Editing a minibinder against a Brassica DUF7032 protein

The target, a DUF7032 domain-containing protein from Brassica, presents a helical surface where leucines and valines lie beside serines and charged residues. A binder must cover the greasy side chains while leaving the polar groups access to water or a suitable partner. The structures and binding effects described here are all computed, not measured.

Target sequence: MPLDNNGDCSLTELISSILDRISNLLSFKSKWSSIRVKLADLNPHLSDIAASSSSNQLALDFLLSARETLHDAASVAARCEGPNLSEGKLKTQSDVDSVMARLDRHVKDAEVLIKSGLLNEIVSILSKKEAAARNLVIRLQIGEPESKNSAIESLLREDDKNVMISIAQGVVPALVRLLDSCSLSMKEKVVVVISRISTVESSKHVLIAEGMSLLNHLLRVLESGSGF

Starting minibinder, 89 residues: DDDDISELFSRLLEAIKNGSSADALEEIAEELAETIDSPEMLEIFKIIIRLIYLLAREKYGVTVSEEAIEKAIDKLEEAFEEKQKKKKK

Co-folded model of the target and the binder:
Amino acid sequence: MPLDNNGDCSLTELISSILDRISNLLSFKSKWSSIRVKLADLNPHLSDIAASSSSNQLALDFLLSARETLHDAASVAARCEGPNLSEGKLKTQSDVDSVMARLDRHVKDAEVLIKSGLLNEIVSILSKKEAAARNLVIRLQIGEPESKNSAIESLLREDDKNVMISIAQGVVPALVRLLDSCSLSMKEKVVVVISRISTVESSKHVLIAEGMSLLNHLLRVLESGSGF
Amino acid sequence: DDDDISELFSRLLEAIKNGSSADALEEIAEELAETIDSPEMLEIFKIIIRLIYLLAREKYGVTVSEEAIEKAIDKLEEAFEEKQKKKKK
Repeated sequence: MPLDNNGDCSLTELISSILDRISNLLSFKSKWSSIRVKLADLNPHLSDIAASSSSNQLALDFLLSARETLHDAASVAARCEGPNLSEGKLKTQSDVDSVMARLDRHVKDAEVLIKSGLLNEIVSILSKKEAAARNLVIRLQIGEPESKNSAIESLLREDDKNVMISIAQGVVPALVRLLDSCSLSMKEKVVVVISRISTVESSKHVLIAEGMSLLNHLLRVLESGSGF
Repeated sequence: DDDDISELFSRLLEAIKNGSSADALEEIAEELAETIDSPEMLEIFKIIIRLIYLLAREKYGVTVSEEAIEKAIDKLEEAFEEKQKKKKK
């Protein structure tokens, strides 16, 4: 029954019911105060986790386990409302301690679920940008002249963040090789791209690694007089 | 004239190795600017100056600051732009 939101109390409604009871409890008031804090810590996460539960088995398992704990908490709270502890003080204390420990685990698990979902989304976005940058590098390396030119035009229009991603995917060695083999008009564009790259702080290590090769290519361009 | 450009870049390398002042580097940059006849050459010269500095720093451990090199590059660009204004009329 825990998955039928229309047929069952929501977890938020169940928490509200337990919170209302806590102010009236006669036994274990300090422990129930701690439980109130844990319920307040848990409550904000539940709607976000529920929203992902149809596509995430870990989220579904968490919500089922959390519902079981909340039902147990409501049952133990009802036992603590009366002046007599029908199952005895030691048993009831053990049950309260168990609820408290389970809620603490649920709060920690909820935080892990929220963080892992956000991290996966960020990785997916970064992965798409890296794949696009790698595709540009491949077009520079093995593309037909028109595809190479399209890739260079894309690099001329990119923002600094995407240029840095392209540097990480190996765009500098590809541009250096083009200086020897491309048309005059493409050489002019390649030089502009390399000049822009040379101003970016993250390019220093790559420029050192390619340094003599790039220097020799640039000097040959100057000696040819063909473009500059 | 290719010999002139190569000699000027060799002078720049030696000035960097010897820890020359920013003023000395800017003087070489002004001489380099006189050899530039297009905006594309200007961009090539900027790249070469940065490369010479980075390679010299890696190989020799030079005392010339990156700031001094960027000031020399600024001077190169300024001198080239001033030269182009004179050529227009």

The binder meets the target mainly through its third helix. Each round makes one edit to the best design so far.

Round 1 tests I44A in the binder's third helix, where the isoleucine rests against target residues V191, L218, L222 and F228. Computed binding goes up, and the edit is kept. Alanine only grazes target V191 and L218, but binder S6 gains a hydrogen bond to target E223, and binder F9 meets target L219. The smaller side chain may let the two proteins settle together more comfortably.

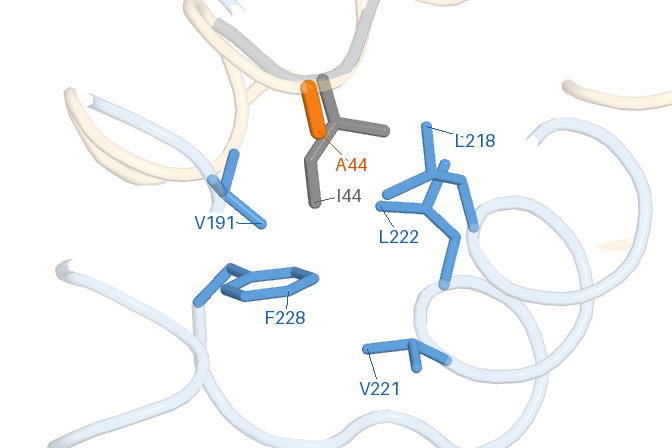
I44A is shown near target V191, L218, L222 and F228, with the old side chain gray, the new one orange and target residues blue. These views use one predicted model apiece and draw its polar contacts as dashes; some don't hold up in repeat predictions, and the text doesn't count them.

Round 2 makes D2Y in the first helix, replacing an aspartate that touches target E223. The design ranks better, so the best design so far carries I44A+D2Y. Tyrosine reaches both L222 and E223 on the target, although the new contacts from binder S6 and F9 disappear. Covering a leucine while removing a negative charge beside a glutamate probably outweighs that loss.

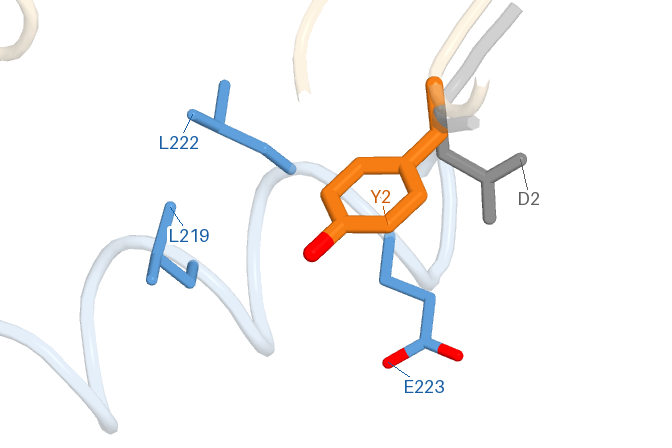
D2Y is shown with target L219, L222 and E223.

In round 3, E40T replaces a third-helix glutamate that contacts target F228 and the similarly charged E188. The edit is computed to be favorable and is carried forward, giving I44A+D2Y+E40T. Threonine keeps both neighbors and adds target V191. It likely relieves charge repulsion while offering a methyl group to the valine.

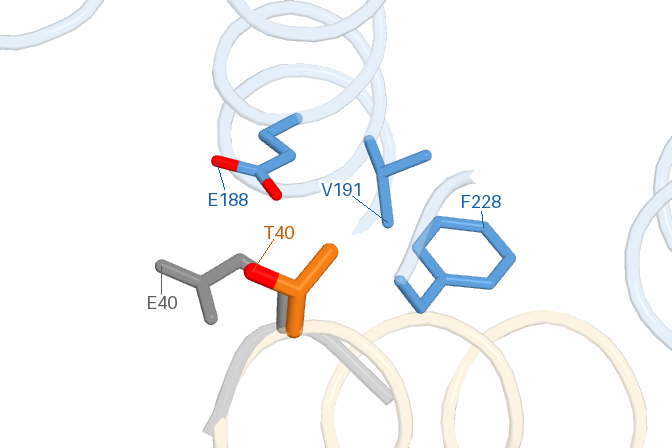
E40T is shown with target E188, V191 and F228.

Round 4 tries M41Q at a third-helix methionine lying against target L222. Computed binding is essentially unchanged, and methionine stays. Glutamine contacts target F228 instead, perhaps trading one contact for another of similar worth.

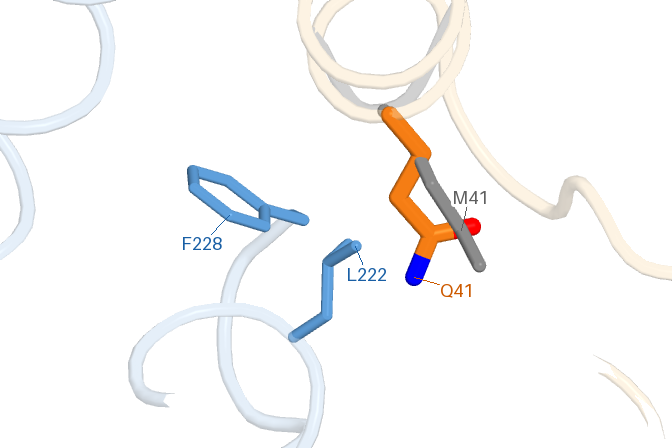
M41Q is shown with target L222 and F228.

Round 5 makes R57Q farther along that helix, where the arginine just brushes target K204. The design ranks about the same, and the edit is set aside. Glutamine has no lasting contact with the target. Removing a positive charge near a lysine may matter little when the two hardly meet.

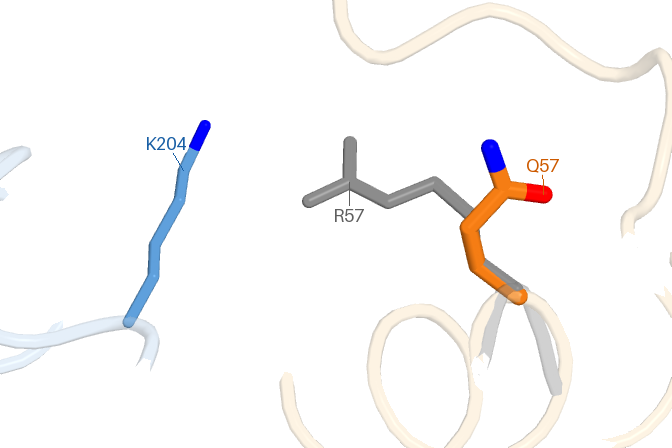
R57Q is shown with target K204.

Round 6 introduces A44W, at the alanine now in light contact with target V191, L218 and F228. Computed binding goes down sharply, so alanine remains. Tryptophan presses against those residues and target V221, and binder M41 reaches target F228. However, binder S38 loses its hydrogen bond to the target, and binder T40 and E43 lose packing against target V191 and S195, respectively. Since alanine also outranks isoleucine, bulk here probably keeps neighboring residues from seating well.

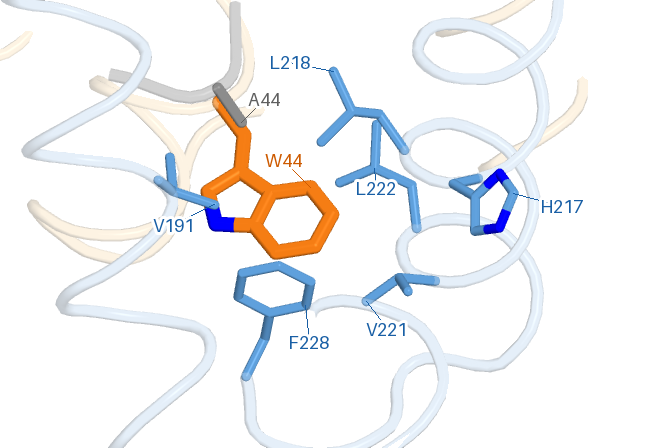
A44W is shown with target V191, L218, V221 and F228.

In round 7, L54Y changes a third-helix leucine that leans on target K204 and L207. The variant ranks far worse and is dropped. Tyrosine touches the same residues, so the contacts alone do not explain the loss.

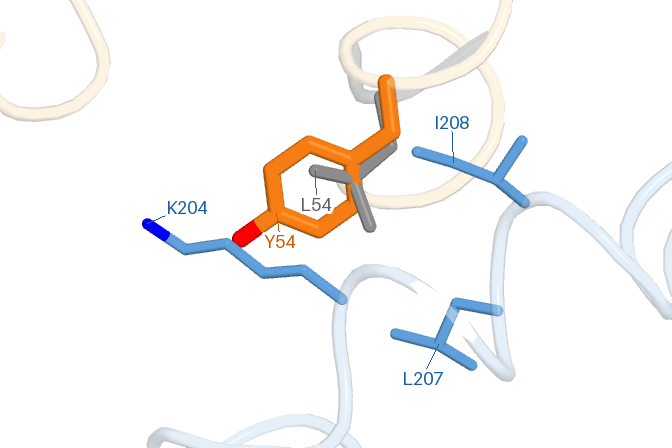
L54Y is shown with target K204, L207 and I208.

Round 8 tests S38T in a binder loop, where serine hydrogen-bonds to the backbone of target F228. The edit is computed to be roughly neutral and is not kept. Threonine rests against F228 without that bond, and binder M41 also meets this target residue. The added packing may offset the lost hydrogen bond.

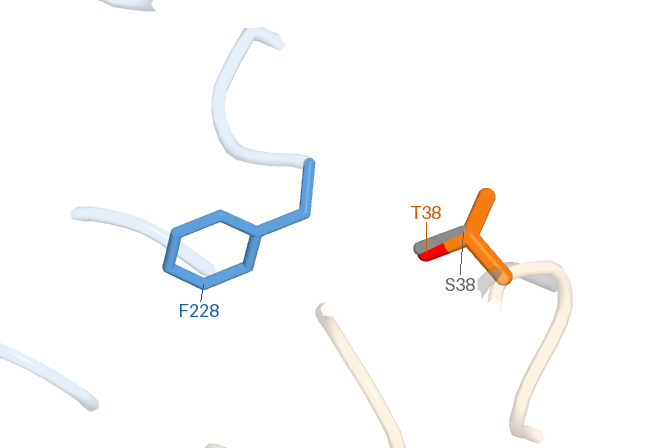
S38T is shown with target F228.

Round 9 reverses a third-helix charge with E43R, where glutamate touches and hydrogen-bonds to target S195. This is computed to be strongly unfavorable, and glutamate stays. Arginine contacts target V192 and S195 without the hydrogen bond, while binder I47 loses touch with target L214. The serine may be better served by an acceptor, which the arginine side chain cannot supply.

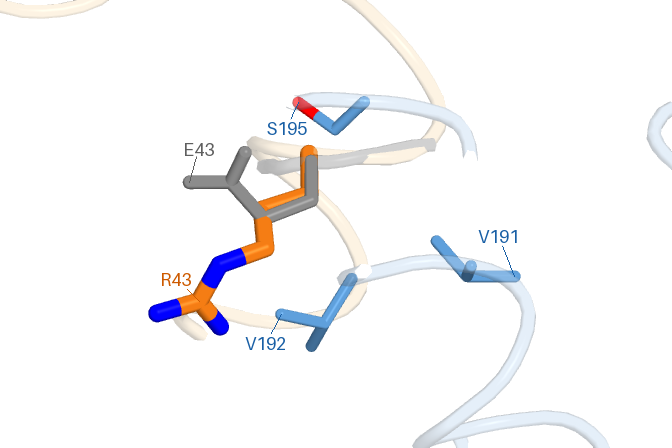
E43R is shown with target V191, V192 and S195.

Round 10 makes I47N in the middle of the third helix, where isoleucine nestles among target V191, I194, S195, L214 and L218. The design ranks far worse and is discarded. The variant cannot be placed reliably on the target, so its contacts are unknown. A polar amide would probably shed water in this mostly nonpolar patch and get little in return.

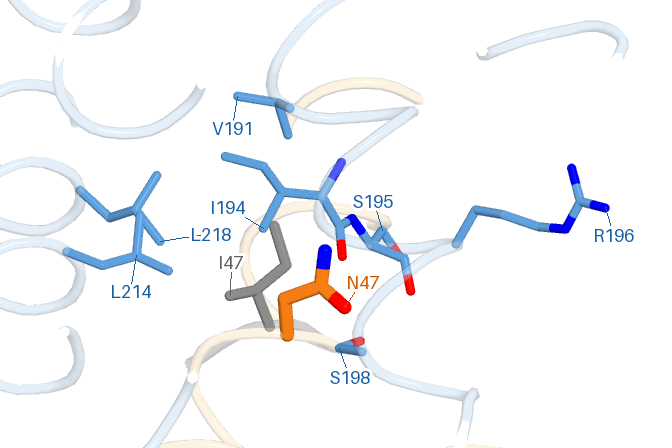
I47N is overlaid on the earlier design's pose, with target V191, I194, S195, L214 and L218.

In round 11, R50A shortens a third-helix arginine that lies against target S198 and hydrogen-bonds to it. Computed binding goes down steeply, and arginine is retained. Alanine makes no persistent target contact, which suggests that the arginine's reach and hydrogen bond matter.

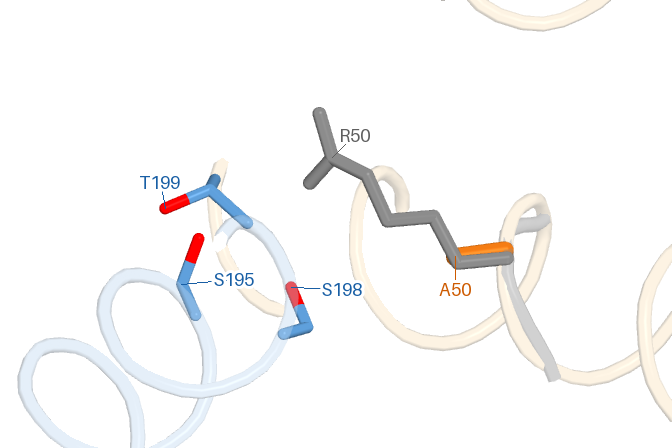
R50A is shown with target S195, S198 and T199.

Round 12 tries L51Y at a third-helix leucine seated against target L207, L214 and L215. The edit is computed to be highly unfavorable and is rejected. Tyrosine touches target G211 and L215 and hydrogen-bonds to the G211 backbone, while binder L54 gains target I208. Yet binder Y2, S38 and I47 lose their links to target L222, F228 and L214, respectively. The larger ring seems to shift the interface at a cost that a new hydrogen bond cannot repay.

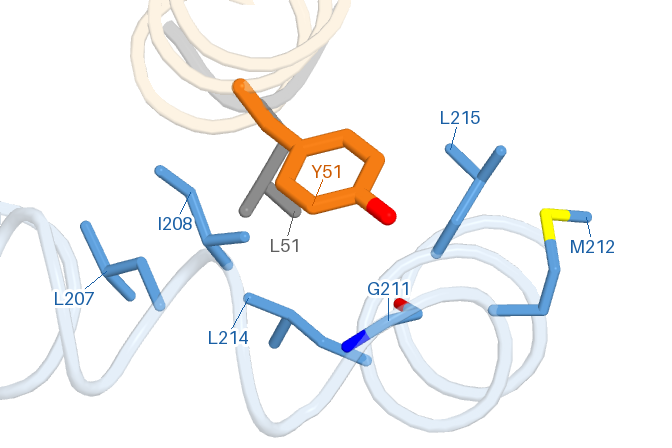
L51Y is shown with target L207, G211, L214 and L215.

Round 13 tests K46H, at a third-helix lysine that only skims target S195. The variant ranks worse, so lysine stays. Histidine makes the same faint contact, leaving the reason unclear.

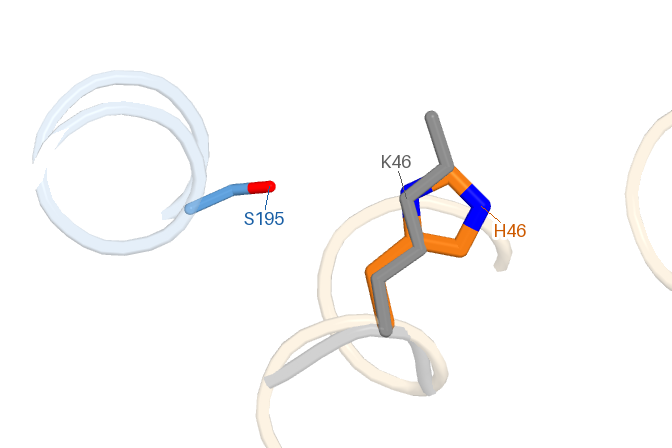
K46H is shown with target S195.

Round 14 makes I47Y, at the isoleucine surrounded by target V191, I194, S195, L214 and L218. Computed binding goes far down, and the edit is dropped. The prediction yields no trustworthy arrangement of the complex. Taken with asparagine, tyrosine suggests that this position depends on both the nonpolar character and the compact shape of isoleucine.

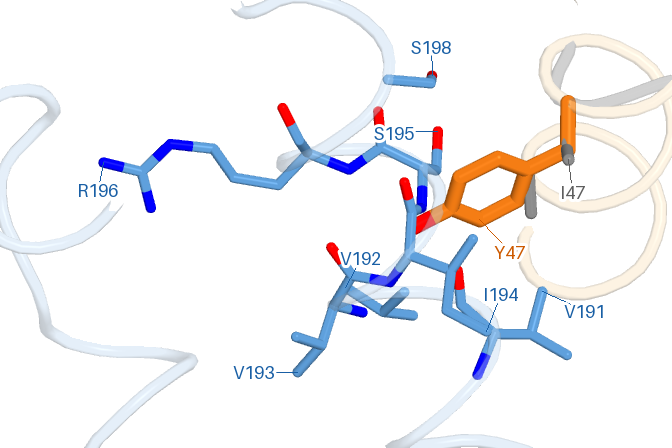
I47Y is overlaid on the earlier design's pose, with target V191, I194, S195 and S198.

In round 15, L55Y replaces a third-helix leucine covering target G211 and M212. The design ranks far worse, and leucine remains. Tyrosine finds no stable contact, perhaps because its rigid ring cannot lie as close to the target helix.

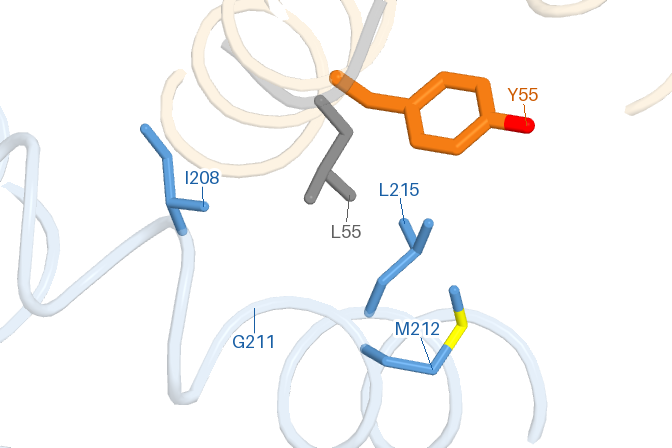
L55Y is shown with target I208, G211, M212 and L215.

Round 16 introduces R50E, at the arginine hydrogen-bonded to target S198. The change is computed to be strongly unfavorable and is not adopted. Glutamate loses that bond and only brushes target K204, and binder E66 no longer sits near the like-charged target E201. Alanine also fares badly here, so losing the arginine's interaction is a simpler explanation than the new negative charge.

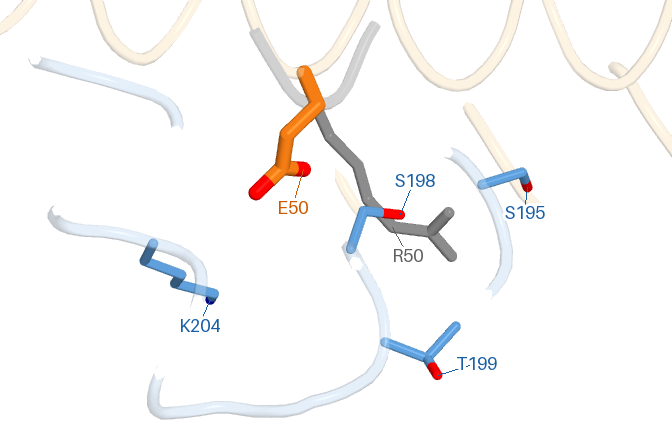
R50E is shown with target S195, S198, T199 and K204.

The best design overall is D2Y+E40T+I44A. It ranks far better than the start, and its interface is predicted with confidence.

Final sequence: DYDDISELFSRLLEAIKNGSSADALEEIAEELAETIDSPTMLEAFKIIIRLIYLLAREKYGVTVSEEAIEKAIDKLEEAFEEKQKKKKK

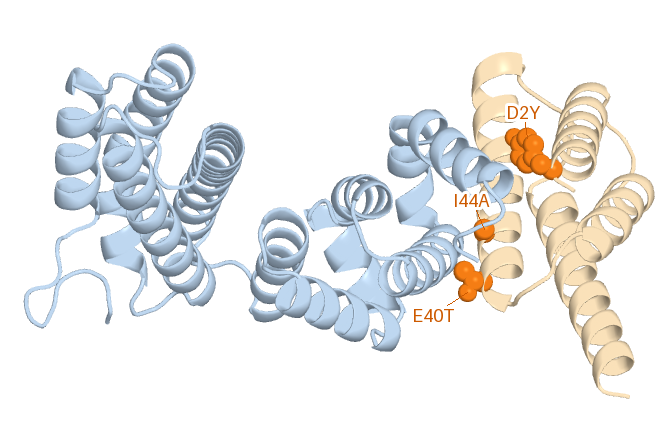
The final complex is shown with the target pale blue, the binder pale orange and the side chains of D2Y+E40T+I44A as orange spheres.

Against this target, the predictions favor a helix with an aliphatic core: binder I47, L51, L54 and L55, flanked by M41, F45 and I48 along the target's leucine-rich stripe. Beside that core, they favor binder E43 and R50 as hydrogen-bond partners for target S195 and S198. They also prefer a small side chain at binder position 44, a neutral threonine at 40 and tyrosine at 2, the latter two replacing acids beside target glutamates. Binder positions 38, 41 and 57 tolerate the substitutions tried, without predicted gain. The choices they disfavor are bulk at 44, tyrosine at 47, 51, 54 or 55, asparagine at 47, histidine at 46, and giving up the hydrogen bond to either target serine.